How does a small helical protein get a grip on a surface where greasy side chains lie among charged ones? That is the problem posed by this site, built largely from strands, on a ricin B lectin domain-containing protein from Bdelloidea. Covering a hydrophobic group releases water, while covering a charge costs energy unless it finds a partner.

Here is the target's sequence: MIRFLNAQTERRLGSNGAGEAYGNRANNDLYQVWEIINTLDNSINLKNFASGLYLDSNGKGEVCALPGNGSTHQRWRFDGLRIINVATGGALDSNSAGAIYLLEPNGGNCQNWIREYIYE

And here is our starting minibinder, 67 residues long: DEEDEEEEAAVEAFLESRSGRALLASIRELRRSGASASEIATVFRVAVRHNGGNRRATREALRRFLQ

Here is the predicted structure of the unmutated complex.
């Protein structure tokens, strides 16, 4: 189990029961907790612990959480602190308003996600 | 100061944890890719502050890491 803390905004990657993804004030909400599921080729799925939905992105760089579907749009890869979508090559990015989207990988802290592993 | 020592120990425990080891590995990769010292310091400070200690303990740990 893991949380992701954005190095620029200090918000955590979160979701809700409707499958929206956003950056929230850091707390102990289970919607800010993700399960890393190893897939092929060093890629992963990210499953929200509270909803059971999988982090997903479309070809337009919009990010949400959807039921697991096995597609590359739900597969992610770590590149340093960046979280890269396998289907598009886009990096998970966030801003001070808490929006979550993909942008081309860049050198900014808006794309640096600190991994916080959770003990049970 | 016993409180400062306890907070420094908490930061050290974090840096030895799975999260801390992952952080340090990622920072090394950022340095190789040309990330600025300021970007790296921000990442480290934010990570340690949320997982290991107060502002003073975080600043001290950053100083040691960057030596």
């Amino acid at each position: 189990m893991i949380r992701f803390l954005n190095a620029q905004t200090e918000r955590r990657l979160g979701s809700n029961g409707a499958g929206e993804a956003y950056g929230n004030r850091a707390n102990n909400d289970l919607y800010q907790v993700w399960e890393i599921i190893n897939t092929l080729d060093n890629s992963i799925n990210l499953k929200n612990f509270a909803s059971g939905l999988y982090l997903d992105s479309n070809g337009k760089g919009e990010v949400c959480a959807l039921p697991g579907n096995g597609s590359t749009h739900q597969r992610w890869r770590f590149d340093g602190l960046r979280i890269i979508n396998v289907a598009t090559g886009g990096a998970l990015d966030s801003n001070s308003a808490g929006a979550i989207y993909l942008l081309e990988p860049n050198g900014g802290n808006c794309q640096n996600w600190i991994r916080e592993y959770i003990y049970e | 100061d016993e409180e400062d020592e306890e907070e420094e120990a908490a930061v050290e425990a974090f840096l030895e944890s799975r999260s801390g080891r992952a952080l340090l590995a990622s920072i090394r990769e950022l340095r190789r890719s040309g990330a600025s010292a300021s970007e790296i310091a921000t990442v480290f400070r934010v990570a340690v502050r949320h997982n290991g200690g107060n502002r003073r303990a975080t600043r001290e740990a950053l100083r040691r890491f960057l030596q």

Every structure and binding effect that follows is predicted, and none is measured. We compare each candidate with the incumbent, the best design so far, and mutations are always in the binder.

We begin with Ser26Met, in the binder's second helix, where serine rests against target Leu81 and hydrogen-bonds to target Arg115. For binding to the target, the mutation is predicted to be beneficial. Methionine gives up the hydrogen bond but lies against the target's Leu81, Ile114 and Arg115, and binder Glu29 gains a salt bridge to that arginine. The longer, nonpolar side chain probably covers this patch more fully. We carry Met26 forward.

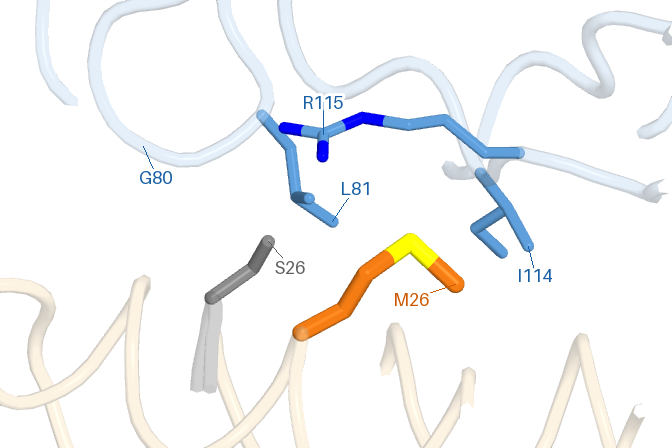
Ser26Met, with the old side chain in gray, the new one in orange, and target Gly80, Leu81, Ile114 and Arg115 in blue. Dashes in these pictures mark polar contacts in a single prediction; the discussion ignores those that don't recur across predictions.

In the same helix, take Arg18Glu+Glu29Asp. Arg18 leans on target Tyr119, and Glu29 has its bridge to target Arg115. The prediction places this candidate below the incumbent. Glu18 still meets the tyrosine, but Asp29 only grazes the target's Gly80 and Arg115. Aspartate may be too short for the bridge, though we cannot separate that from the charge reversal at 18.

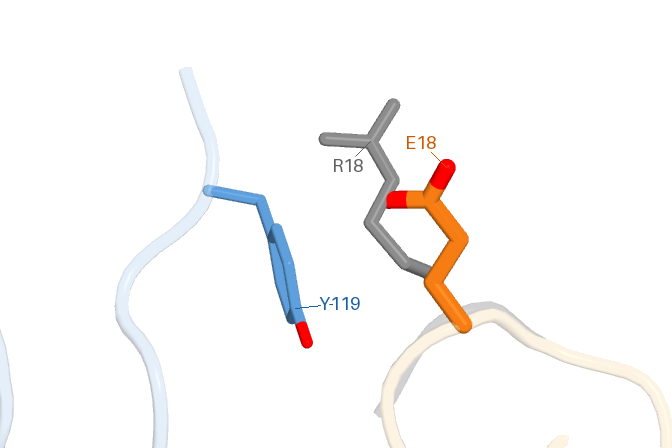
Arg18Glu beside target Tyr119.

Ser33Glu replaces a second-helix serine that just brushes the target's Asp79 and Gly80. Carrying it, the binder is expected to interact far more weakly than the incumbent does. The glutamate forms a salt bridge with target Arg82, but it also approaches the negative charge of target Asp79, and several contacts elsewhere disappear. Repulsion plausibly outweighs the new pairing.

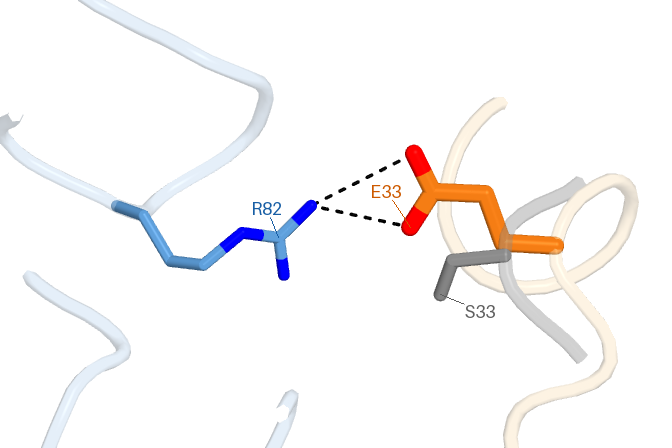
Ser33Glu near target Arg82, with the old binder laid onto the new pose.

Glu29Asn+Arg49Ser changes two salt-bridging residues: Glu29 pairs with target Arg115, and Arg49, in the third helix, with target Glu10. Following these mutations, the modelled complex is far less stable. Asn29 finds no lasting partner and Ser49 hardly reaches the glutamate. Binder Arg45 takes over the bridge to target Glu10, apparently without making up for the two that are lost.

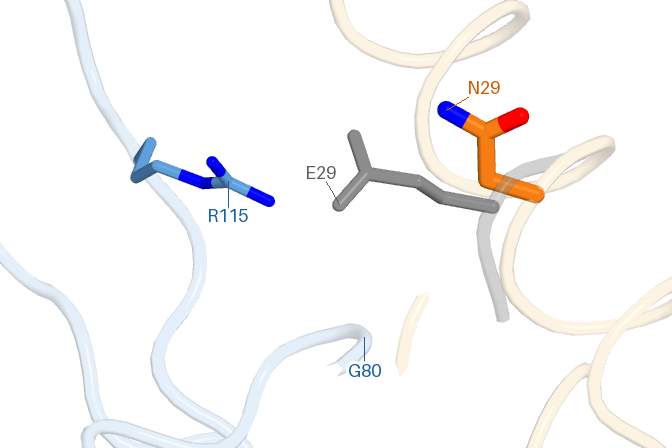
Glu29Asn with target Gly80 and Arg115.

Now consider Arg18Tyr+Glu29Asp, again at the residues facing the target's Tyr119 and Arg115. For predicted binding, the pair is severely detrimental. The binder cannot be placed on the target with confidence, so we have no contacts to explain the result.

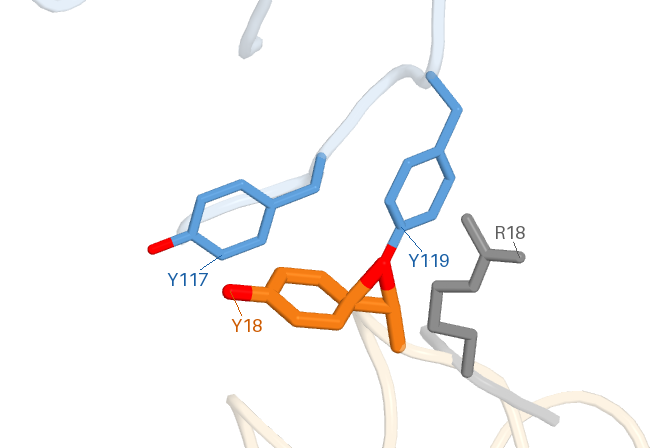
Arg18Tyr with target Tyr117 and Tyr119.

Met26His+Phe65Leu alters the methionine lying across the target's Leu81, Ile114 and Arg115, along with a fourth-helix phenylalanine that has no regular contact with the target. The calculation puts this candidate far below the incumbent. The binder shifts, His26 ends up against the target's Leu53 and Pro67, and Glu29 loses its bridge. A polar ring may suit the original patch poorly, although Leu65 could also disturb the binder's own packing.

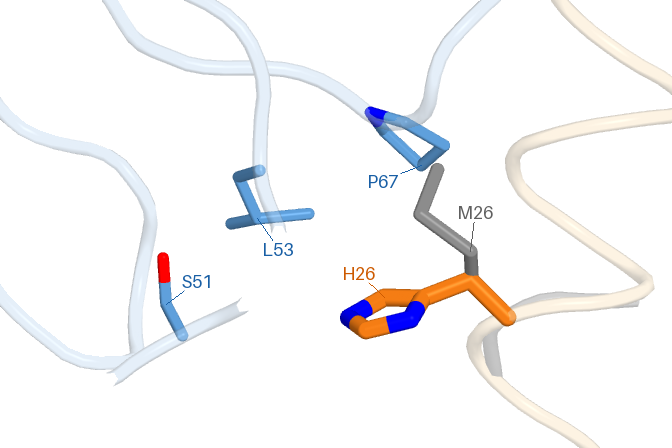
Met26His with target Ser51, Leu53 and Pro67, the old binder laid onto the new pose.

In Glu29Lys+Val46Ala, we change the partner of target Arg115 and a third-helix valine nestled among the target's Leu5, Ala7, Glu10 and Ile114. With both mutations, the binder's predicted interaction is far weaker than the incumbent's. No reliable bound arrangement emerges. We can only suspect that lysine repels the arginine and that alanine leaves a gap.

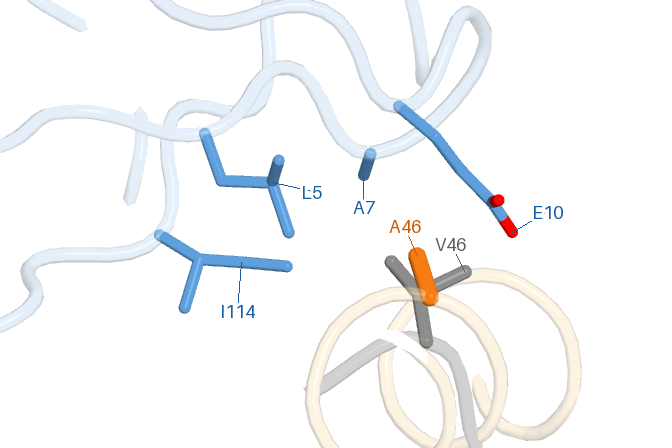
Val46Ala among target Leu5, Ala7, Glu10 and Ile114.

Thr42Ser+His50Arg stays within the third helix. Thr42 touches target Asn109, while His50 sits against the target's Leu5 and Glu10 and hydrogen-bonds to the latter. After this change, the complex is computed to be much less stable. Ser42 hydrogen-bonds to the asparagine. Arg50 bridges to target Glu116, but loses the bond to target Glu10 and comes close to the positive target Arg12. That exchange may be costly, though neither mutation is tested alone.

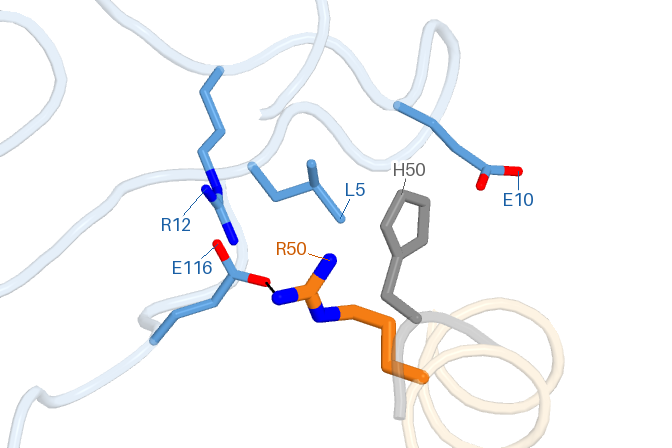
His50Arg with target Leu5, Glu10, Arg12 and Glu116.

Glu39Asp shortens a third-helix side chain that touches target Asn112 and hydrogen-bonds to it. The predicted effect on binding is detrimental. Asp39 settles against target Asn109 instead, and binder Met26 slips off target Ile114. Since the charge is unchanged, reach is the likely issue.

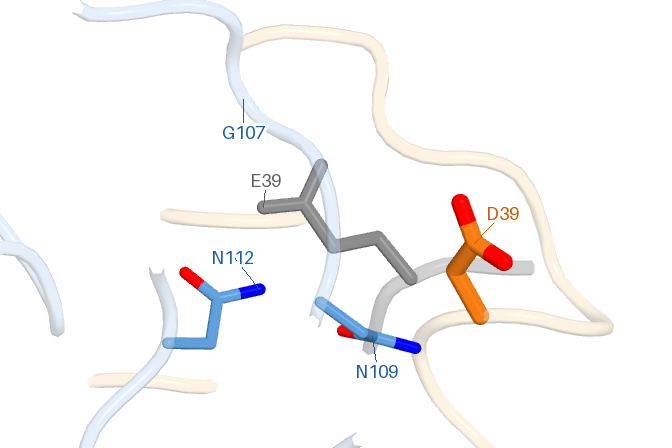
Glu39Asp with target Gly107, Asn109 and Asn112.

Next comes Leu30Met+Asn54Thr. Leu30, in the second helix, contacts target Leu81, while Asn54 lies in a loop with no consistent partner on the target. The prediction ranks this candidate above the incumbent. Yet Met30 only skims the target's Leu81 and Asn112, and Thr54 remains unengaged. Elsewhere, binder Ser19 gains a hydrogen bond to the backbone of target Tyr117 as other contacts come and go, so there is no clear explanation. Both mutations join the incumbent.

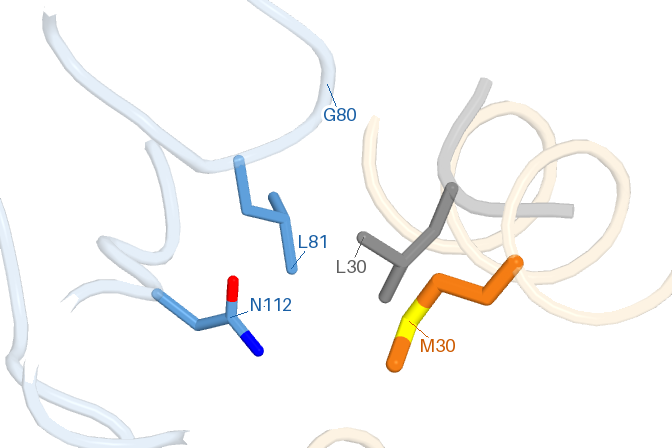
Leu30Met with target Gly80, Leu81 and Asn112.

His50Tyr swaps the ring that rests on target Leu5 and hydrogen-bonds to target Glu10. Carrying tyrosine, the binder is predicted to hold the target more weakly than the incumbent does. Tyr50 keeps both interactions and even reaches target Ala26, so the contacts do not account for the loss. Perhaps the larger ring fits less comfortably.

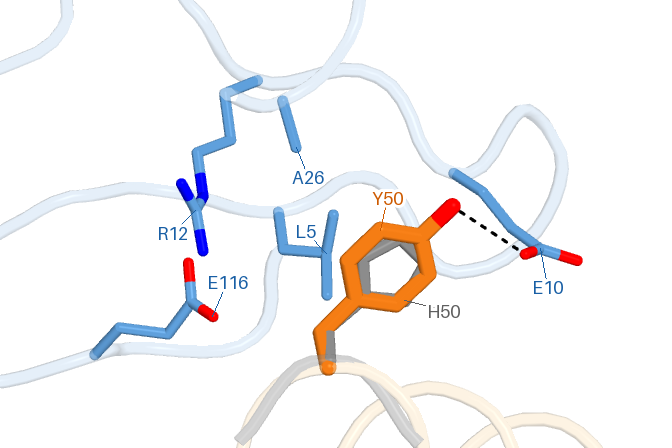
His50Tyr with target Leu5, Glu10, Arg12, Ala26 and Glu116.

Arg18Ile+His50Tyr combines that swap with a change at Arg18, which now touches the target's Tyr117 and Glu120, with a backbone hydrogen bond to the latter. Following the pair, the modelled complex is far less stable. Tyr50 behaves as before, and Ile18 lies against the target's Tyr117 and Tyr119 without reaching Glu120. The drop exceeds that for Tyr50 alone, suggesting that replacing the arginine adds a cost.

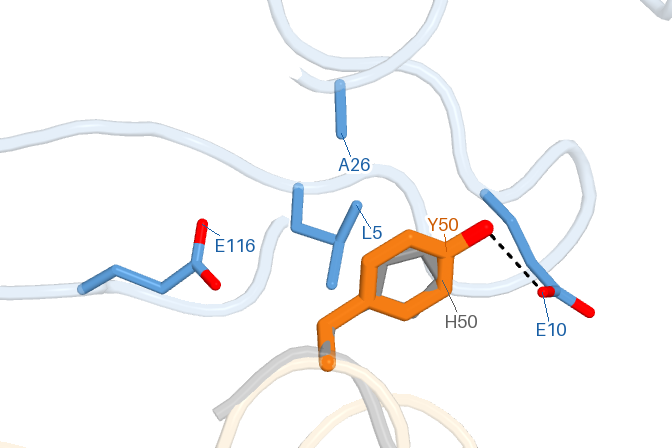
His50Tyr with target Leu5, Glu10, Ala26 and Glu116.

What about Glu39Ile+Val43Leu? In this incumbent, Glu39 only brushes the target from Gly107 to Asn109, and Val43, a helical turn away, sits on the target's Leu81 and Ile114. For binding, the combination is computed to be detrimental. Ile39 makes a backbone hydrogen bond with target Asn109, and Leu43 keeps the valine's partners. The cost could come from extra bulk at 43 or from a greasy group in polar surroundings at 39.

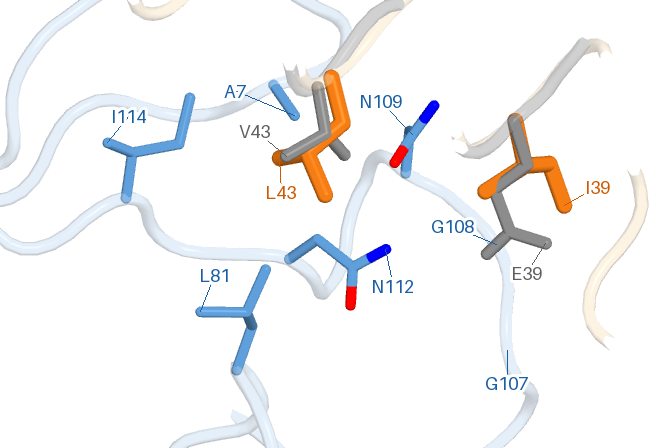
Glu39Ile+Val43Leu with target residues including Leu81, Asn109, Asn112 and Ile114.

Arg45Ser+Val46Met changes neighbours in the third helix. Arg45 forms a salt bridge with target Glu10, and Val46 contacts the target's Leu5, Ala7, Glu10 and Ile114. The calculation places this candidate above the incumbent. Ser45 lets go of the target, Met46 touches the same four residues as valine, and binder Met26 returns to target Ile114. Methionine may fill the space well enough to offset the lost bridge, but the credit belongs to the pair, and we keep both.

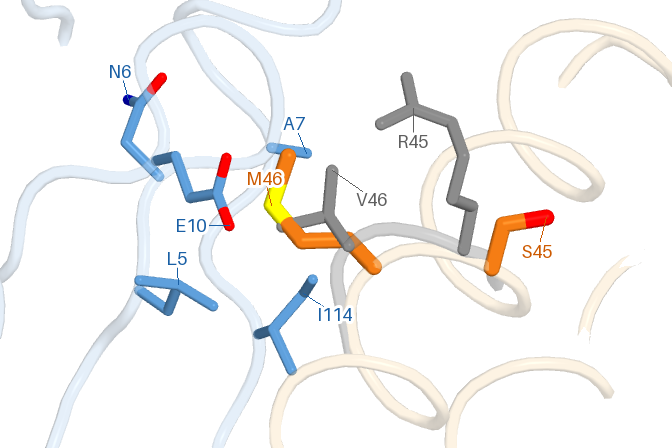
Arg45Ser+Val46Met with target Leu5, Asn6, Ala7, Glu10 and Ile114.

Back in the second helix, Ser19Val replaces a serine now in glancing contact with target Tyr119. With valine there, the binder's expected interaction is far weaker than the incumbent's. Val19 does press against the tyrosine, but the third helix loses contacts with the target's Gly107, Asn109 and Leu81. A larger side chain here may disturb how the binder sits.

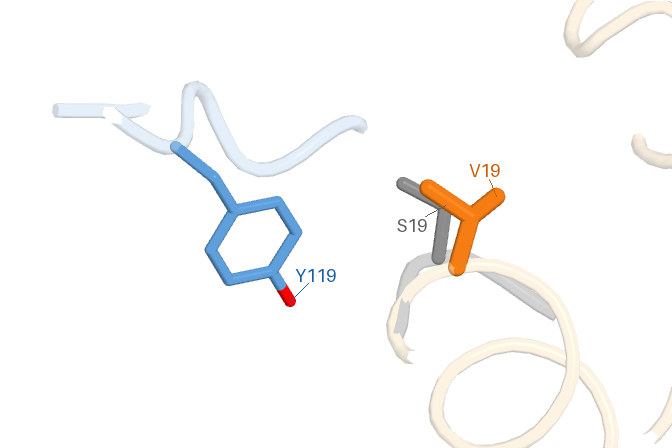
Ser19Val beside target Tyr119.

Ser19Phe puts an aromatic ring in that same spot at the edge of target Tyr119. The resulting complex is predicted to be much less stable. Phe19 makes no persistent contact with the target, and although a few interactions appear elsewhere, they do not explain the drop. Together, the two variants suggest that this position prefers something small and polar.

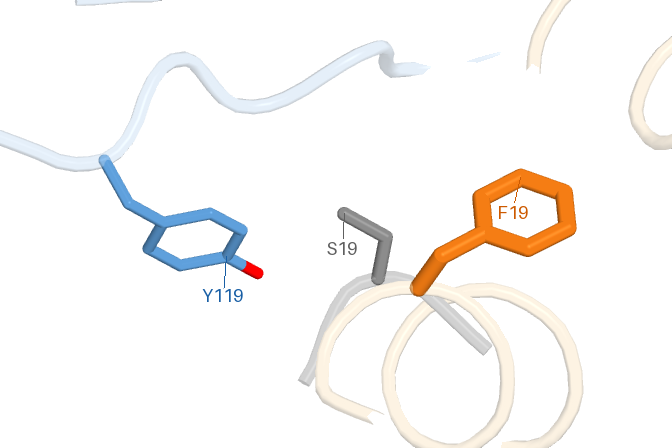
Ser19Phe beside target Tyr119.

In Arg18Tyr+His50Lys, the outgoing arginine touches target Tyr119, and the histidine lies on the target's Leu5 and Glu10 with its usual hydrogen bond. For modelled binding, the pair is strongly detrimental. The new contacts look reasonable: Tyr18 hydrogen-bonds to target Tyr119, and Lys50 forms a salt bridge with target Glu10. They leave the loss unexplained, though a flexible lysine may be a poor substitute for a compact ring.

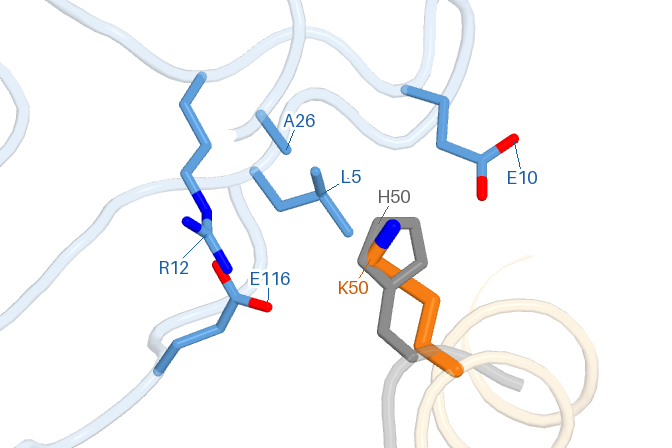
His50Lys with target Leu5, Glu10, Arg12, Ala26 and Glu116.

Ser33Gln+Glu39Thr changes a serine that skirts the target's Asp79, Gly80 and Arg82, and a glutamate that now touches target Gly107 and hydrogen-bonds to target Asn112. The prediction leaves this candidate far below the incumbent. Its placement on the target is too uncertain to interpret, so crowding at 33 and lost reach at 39 remain guesses.

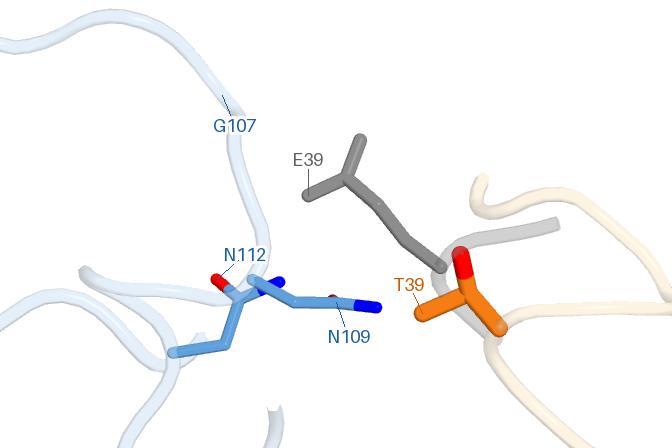
Glu39Thr with target Gly107, Asn109 and Asn112.

Ala22Glu introduces a charge where a second-helix alanine rests on target Tyr117. Carrying it, the binder is predicted to engage the target far more weakly than the incumbent does. Glu22 hydrogen-bonds to the tyrosine and bridges to target Arg115, but binder Met26 loses contact with both that arginine and target Ile114. The new polar interactions may come at the expense of more valuable packing.

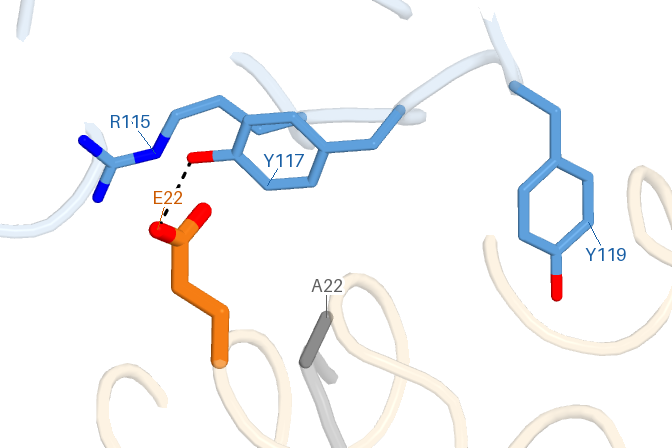
Ala22Glu with target Arg115, Tyr117 and Tyr119.

So the best design overall carries Ser26Met+Leu30Met+Arg45Ser+Val46Met+Asn54Thr. It is predicted to bind far better than the start, and its interface is modelled with confidence.

Here is its sequence: DEEDEEEEAAVEAFLESRSGRALLAMIREMRRSGASASEIATVFSMAVRHNGGTRRATREALRRFLQ

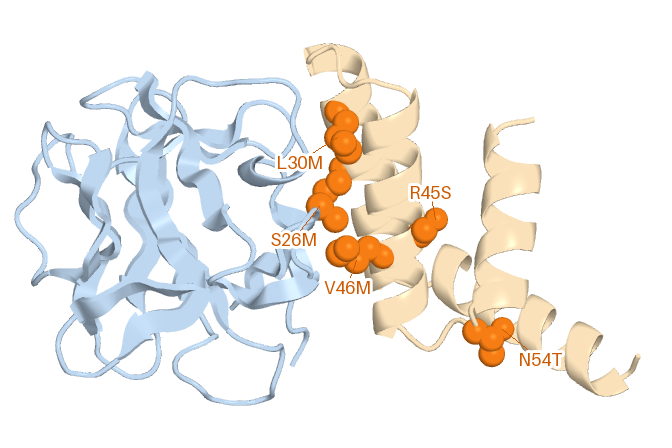
The whole final complex, with the target in pale blue, the binder in pale orange, and side chains that differ from the start as orange spheres.

What, then, does this target want from a binder? The predictions favor two helices laying nonpolar side chains across its strands. Met26 and Val43 cover the target's Leu81 and Ile114, Met30 adds to the cover on that leucine, and Met46 extends the patch to the target's Leu5 and Ala7. The evidence is cleanest for Met26, since the other methionines arrive with companion mutations.

Around that centre, they favor polar side chains of a particular length and shape: glutamate at 29 for target Arg115, glutamate at 39 for target Asn112, and histidine at 50 for the target's Leu5 and Glu10. Arg18 against target Tyr119 and Thr42 against target Asn109 complete the rim, although these two, like Glu29, are only ever changed alongside another residue. Positions 19, 22 and 33 do best with their small serine or alanine side chains.

The predictions argue against shortening those glutamates, putting tyrosine or a long basic side chain at 50, adding hydrophobic bulk at 19, or placing an acid at 22 or 33. And they suggest judging any new salt bridge by what happens around it, because several candidates here gain one and are still predicted to bind far more weakly.